Scientist: A tryptophan sits among two methionines, a phenylalanine and an isoleucine at this site. The target is the antitoxin Xre/MbcA/ParS-like toxin-binding domain-containing protein from Rheinheimera, and the design is a 67-residue minibinder.

Target sequence: MATTYQTIPCQTMSVKTVSDACAVSTAVFANKRSYLQLVRDGVSGDKVKTLLQWLPELKPVLVIALSISAANISRLYKGTLPSHQAEPVLDMLQLICRAEQLFGTEMARQWLNSPMPALSGDKPIALFDSFVGRKMVADVLQAIEFGDFS

Starting binder: MITPEELKEKIKNLPIEDAIKSIDDFIDDAYEEAEKTDGLSSPAYKADKAGVKAAIKNYREVQAAKQ

The predicted pose of the binder on its target:
Amino acid sequence: MATTYQTIPCQTMSVKTVSDACAVSTAVFANKRSYLQLVRDGVSGDKVKTLLQWLPELKPVLVIALSISAANISRLYKGTLPSHQAEPVLDMLQLICRAEQLFGTEMARQWLNSPMPALSGDKPIALFDSFVGRKMVADVLQAIEFGDFS
Amino acid sequence: MITPEELKEKIKNLPIEDAIKSIDDFIDDAYEEAEKTDGLSSPAYKADKAGVKAAIKNYREVQAAKQ
Repeated sequence: MATTYQTIPCQTMSVKTVSDACAVSTAVFANKRSYLQLVRDGVSGDKVKTLLQWLPELKPVLVIALSISAANISRLYKGTLPSHQAEPVLDMLQLICRAEQLFGTEMARQWLNSPMPALSGDKPIALFDSFVGRKMVADVLQAIEFGDFS
Repeated sequence: MITPEELKEKIKNLPIEDAIKSIDDFIDDAYEEAEKTDGLSSPAYKADKAGVKAAIKNYREVQAAKQ
């Protein structure tokens, strides 16, 4: 079969935001009480599946952040994440949504995968594996988000 | 380091990977300059941050117009 589907605009059809694909309202991230309740109620593991479909490079990061083996990640998809796994997943999703607001979905994926001098040459997604790492990425995003218009 | 307007013009027709590198380099340079001078609360640093946001917005608009 010599036909390549690379000329089909499937990539433009994947412009939906990750938040929409994960079925999580971005309003939850703006309301700390709602966010806390979502963490405590547990988050559907299909959000992990959706994140990995959008950003496969996140898989080794999830192994560390969720304290699971790579072989066990797909076992999460059908269940509900306990709060200790839900919290880092939602934190990653919040950061991704913030990057999408700044860059758009396609550029955000590329930015998350690009080594950055302000992060000592680390890719932003490589820092998602710990709370401190995600905070470092949040600080870079904040520096861009809150520029003043004088 | 270049100005925010120079960044905007520099990246507007670059491929996405090169645009991202230029944006990231500018963010790093602006941060270093602010640390060495008037600090992160200075008007100059705030203008640099606003300029980055504007350059990203312009890049997205230019790329969308090429579709």

How do they fit together?

Colleague: The binder's second and third helices lie against the site, whose tryptophan is W111. All the structures and effects on binding here come from computation, not experiment. Each step alters the running best and is compared with it.

Scientist: The first step combines I16K, I27V and K46Y. What happens?

Colleague: In helix 2, I16 rests on target M107 and Q110, and I27 on target M116 and I144. K46, in helix 3, grazes target G147. Predicted binding is much weaker, with no reliable bound arrangement. Charging one isoleucine position and trimming the other probably erodes nonpolar packing, but no single change can be blamed.

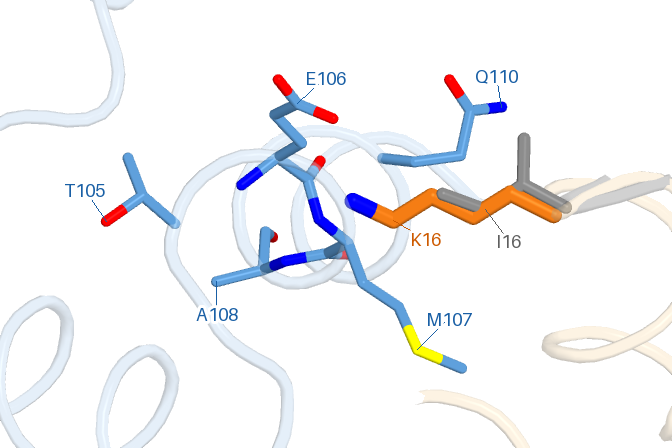
I16K laid onto the earlier pose near target M107 and Q110, with the old side chain gray, the new one orange and target residues blue. Here and below, any dashes link polar atoms that lie close in one sampled model; a bond that most other predictions lack is treated as absent in the text.

Scientist: What about I20Y alone?

Colleague: I20, in helix 2, nestles against target M107, Q110 and W111. The variant is predicted to bind far worse and cannot be placed with confidence. The space that accommodates isoleucine is probably too tight for a rigid ring tipped with a hydroxyl.

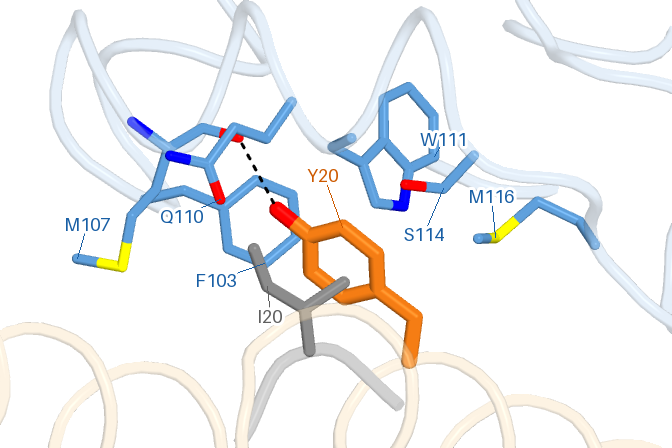
I20Y among target M107, Q110, W111 and M116.

Scientist: And I16K with E17K and R60K?

Colleague: I16 covers target M107 and Q110, and its neighbor E17 also meets Q110. R60, in helix 3, lies against target F103 and G104 and hydrogen-bonds to the F103 backbone. This combination underperforms badly in silico, leaving its contacts uncertain. Lysine keeps arginine's charge but lacks its broad hydrogen-bonding head, which may matter, although the other changes could be responsible.

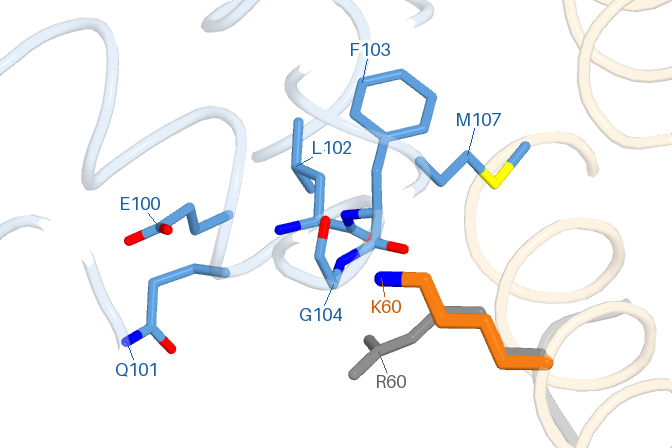
R60K laid onto the earlier pose beside target Q101, L102, F103 and G104.

Scientist: How does V52E fare?

Colleague: V52, in helix 3, only brushes target I144. Predicted binding is reduced, and no dependable pose emerges. A carboxylate beside that isoleucine would likely shed water without gaining a partner, so even a light contact can restrict the chemistry allowed.

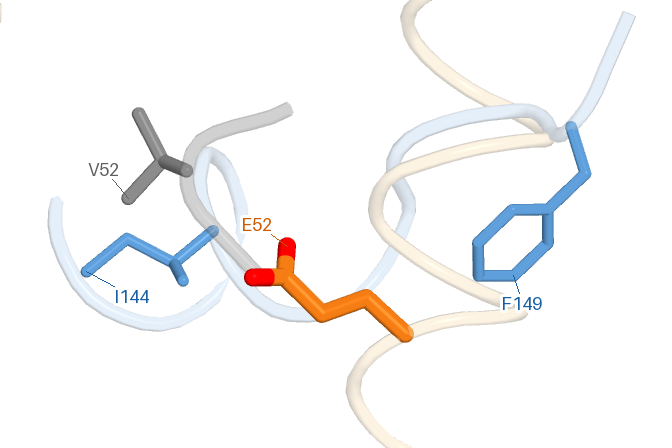
V52E laid onto the earlier pose near target I144 and F149.

Scientist: Suppose D25G, V52N and R60Y come together.

Colleague: D25, in helix 2, skims target P117, V52 skims target I144, and R60 bonds to the target backbone at F103. The set is predicted to be strongly deleterious, with no clear placement. Glycine may loosen the helix, asparagine may suit a nonpolar neighbor poorly, and tyrosine cannot copy arginine's bonding, but these effects cannot be separated.

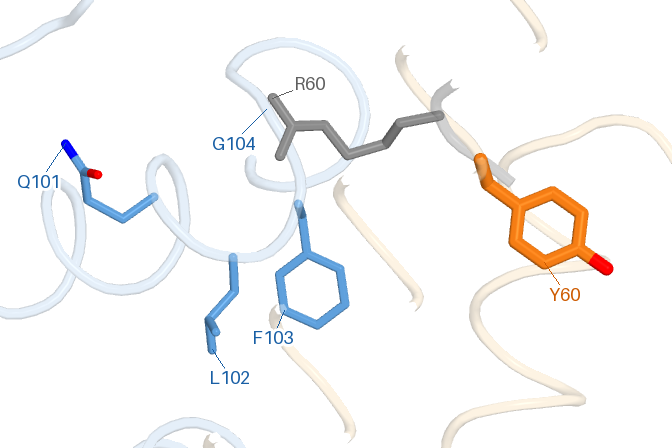
R60Y laid onto the earlier pose beside target Q101 through G104.

Scientist: What if leucine goes in at several places, as I20L, I56L and Y59L?

Colleague: I20 contacts target M107, Q110 and W111. In helix 3, I56 sits on target F103 and Y59 on target M107. Predicted binding is greatly reduced, and the pose is unresolved. All the replacements are hydrophobic, which suggests that shape matters at one or more of these positions.

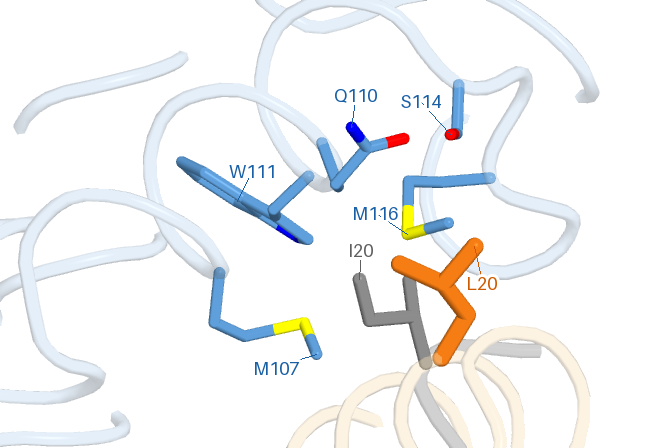
I20L near target M107, Q110 and W111.

Scientist: And I56F by itself?

Colleague: That replaces the isoleucine resting on target F103. The variant is predicted to bind much worse, so the starting design remains the running best. No trustworthy pose shows why. Aromatic rings can pack well together, but there may be no room for another here.

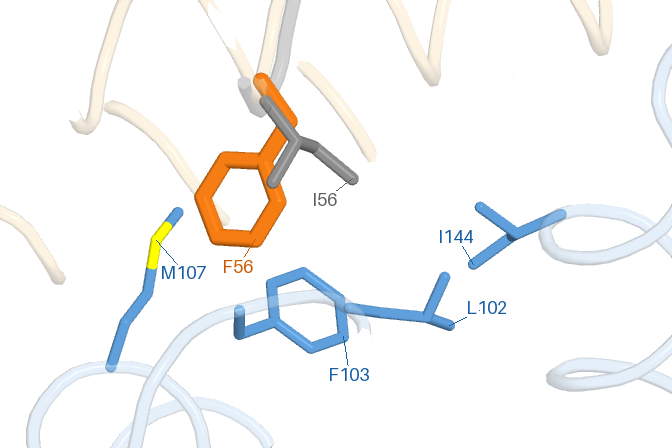
I56F laid onto the earlier pose near target L102, F103, M107 and I144.

Scientist: Next come E17K, D28G and Y45F. What do they do?

Colleague: E17 leans on target Q110, D28 in helix 2 lies against target P117, and Y45 in helix 3 just reaches target A143. Predicted binding is much stronger, and this becomes the running best with all three changes. K17 now only grazes Q110, G28 grazes target P117 and A118, and F45 has no consistent contact. The gains appear elsewhere: binder Y31 settles on A118, and R60 adds a hydrogen bond to the target's Q101 backbone. Removing the aspartate side chain may let the helix seat better, or losing negative charge may suit this acidic site. Neither idea is tested separately.

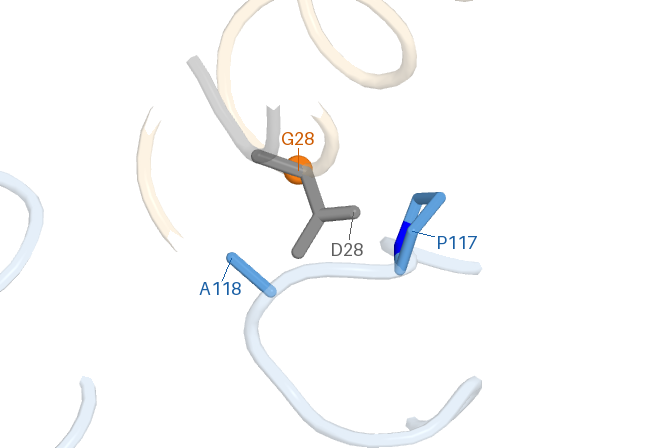
D28G beside target P117 and A118.

Scientist: From there, what does R60L do?

Colleague: R60 now hydrogen-bonds to the target backbone at Q101, L102 and F103, and lies against the latter two. Leucine is predicted to be highly deleterious, and the binder has no convincing placement. A target helix ends here, and such ends expose carbonyl oxygens. Arginine can donate hydrogen bonds to them while leucine's side chain cannot, which probably explains the loss.

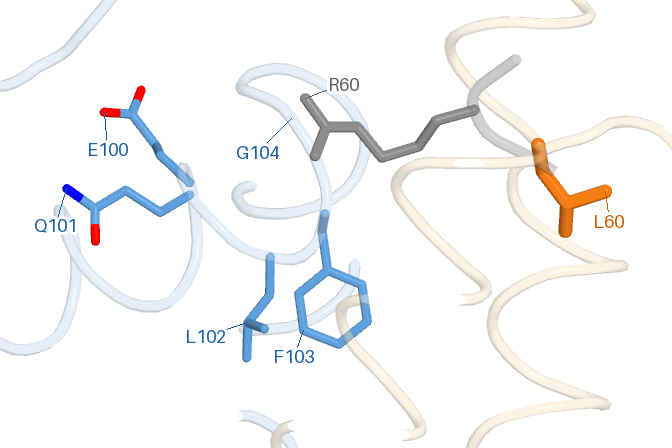
R60L laid onto the earlier pose near target Q101, L102 and F103.

Scientist: And R60N?

Colleague: It replaces the same arginine, with its bonds to target Q101, L102 and F103. Predicted binding is weaker than for the running best. N60 bonds only to the F103 backbone, and the binder shifts. Its I23 picks up target M107 and its K49 target F146, while I27 leaves target M116 and Y31 leaves target A118. A short, neutral donor seems to do only part of arginine's job.

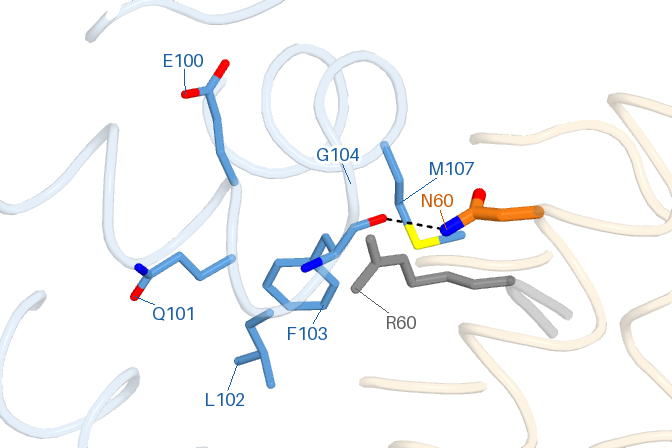
R60N beside target Q101, L102, F103 and G104.

Scientist: How about K17R?

Colleague: K17 makes only glancing contact with target Q110. Predicted binding is essentially unchanged, so lysine stays. Arginine touches Q110 just as lightly, suggesting that this peripheral position does little to distinguish the two positive side chains.

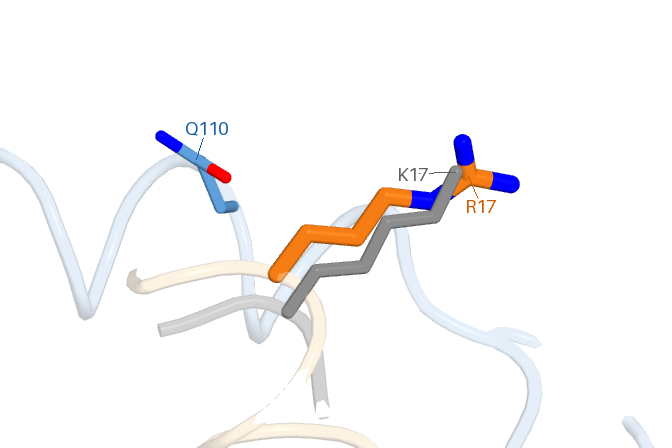
K17R near target Q110.

Scientist: What comes of K46N?

Colleague: K46 is just within reach of target G147. The variant outperforms the running best in silico and takes its place. N46 has the same faint contact with G147, so the contacts do not explain the gain.

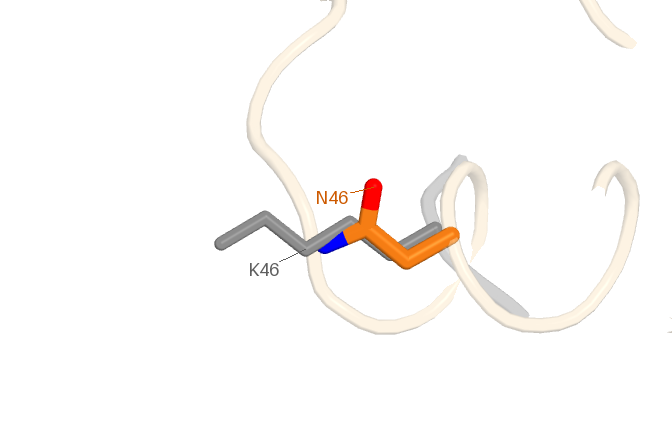
K46N, with no target residue close enough to be drawn.

Scientist: And S42D?

Colleague: S42 sits in a binder loop and has no lasting contact with the target. The change is predicted to be neutral and is not kept. D42 also stays clear of the target, though contacts move elsewhere. Binder I27, A30 and Y31 meet target F149, while binder K49, A50 and V52 lose their packing against target A143, D148 and I144, respectively. The gains and losses may cancel.

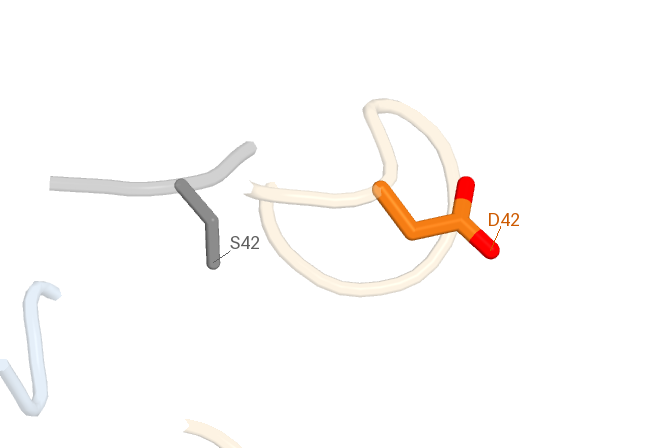
S42D, with the old binder laid onto the new pose and no target residue close enough to be drawn.

Scientist: What does D24N do?

Colleague: D24, in helix 2, hydrogen-bonds to target W111 and rests against target M116. Predicted binding is improved, making this the running best. N24 keeps both contacts and adds a hydrogen bond to the target's P115 backbone. The likely reason is that an amide both accepts and donates: its oxygen can take the tryptophan's ring NH while its nitrogen serves a backbone carbonyl. Charged aspartate can only accept.

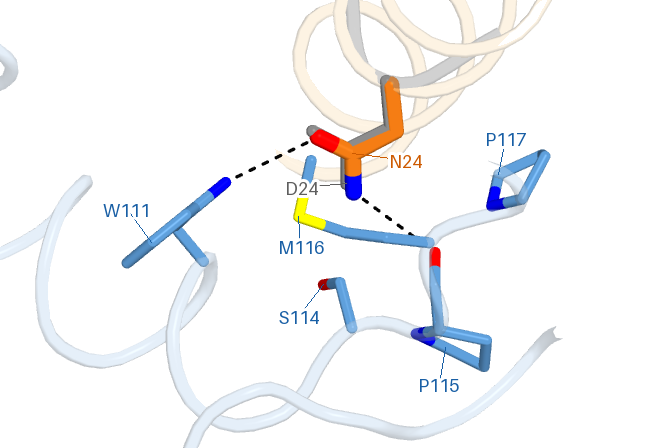
D24N beside target W111, P115 and M116.

Scientist: Now take I16H, K17Y and N24L together.

Colleague: I16 lies on target M107 and Q110, K17 brushes Q110, and N24 bridges target W111 and P115 while touching M116. This variant is predicted to bind far worse, and its pose is uncertain. Leucine cannot make the amide's hydrogen bonds, and histidine is more polar than isoleucine. Either could contribute, as could the tyrosine.

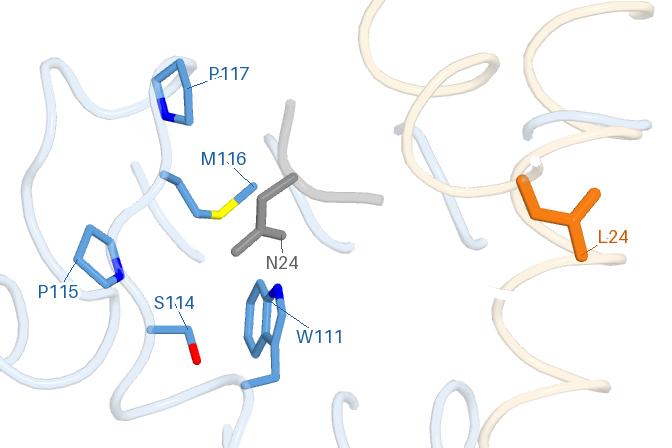
N24L laid onto the earlier pose near target W111, P115 and M116.

Scientist: What about D25F?

Colleague: D25 scarcely meets target P117. Predicted binding is about the same, so aspartate remains. F25 does lie against the proline, as aromatic rings often do, but this extra contact at the rim apparently brings no net benefit.

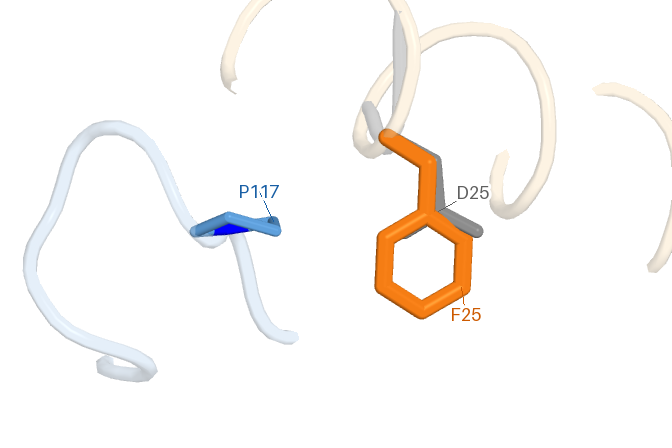
D25F beside target P117.

Scientist: And N24S with D25E and Y31K?

Colleague: N24 bonds to target W111 and P115 and touches M116, D25 grazes target P117, and Y31, further along helix 2, covers target A118. Predicted binding is sharply reduced. S24 still touches M116 but makes neither hydrogen bond, E25 still grazes P117, and K31 hardly reaches A118. Binder I27 also loses M116. Serine is probably too short to form the bridge, though losing the tyrosine's packing may matter too.

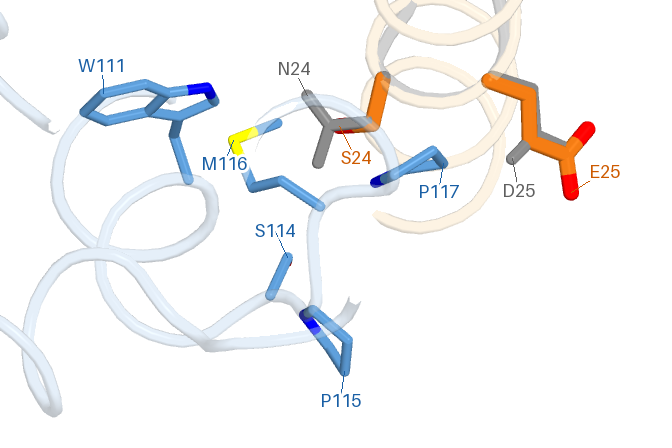
N24S and D25E near target W111, P115, M116 and P117.

Scientist: Which design is best overall?

Colleague: The one carrying E17K, D24N, D28G, Y45F and K46N. It is predicted to bind far better than the start, with a confidently modelled interface.

Its sequence: MITPEELKEKIKNLPIKDAIKSINDFIGDAYEEAEKTDGLSSPAFNADKAGVKAAIKNYREVQAAKQ

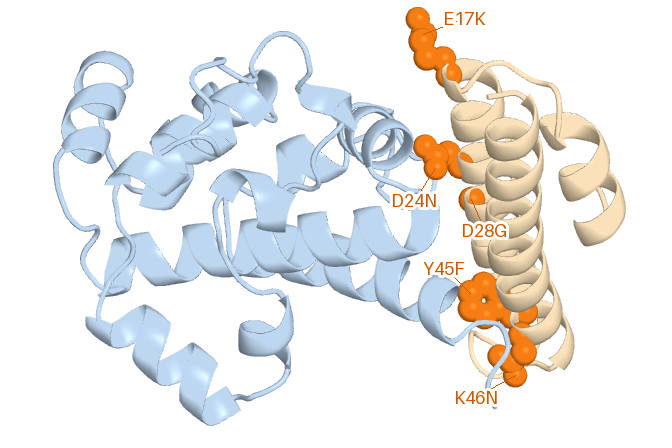
The final complex, with the target pale blue, the binder pale orange and side chains that differ from the start as orange spheres.

Scientist: So what does this target want from a binder?

Colleague: The predictions favor a closely fitted nonpolar face. In helix 2, I16 and I20 cover target M107 and Q110, with I20 also on W111, while I27 meets target M116 and I144 and Y31 meets target A118. In helix 3, V52, I56 and Y59 rest on target I144, F103 and M107, respectively. Single changes support isoleucine at 20 and 56 and valine at 52, while the others are varied only in combinations.

They also favor polar side chains that reach the target's backbone: arginine at 60 for Q101 through F103, and asparagine at 24 for P115 as well as the W111 ring. Binder K49 on target A143, A50's backbone bond to target G147 and K53's salt bridge with target D148 complete the modelled interface, though no step varies them. K17, G28 and F45 are favored as a group, and N46 for no evident structural reason.

The predictions argue against aromatic bulk at binder positions 20 and 56, a negative charge at 52, and replacements that give up hydrogen bonds at 60 or, less certainly, at 24.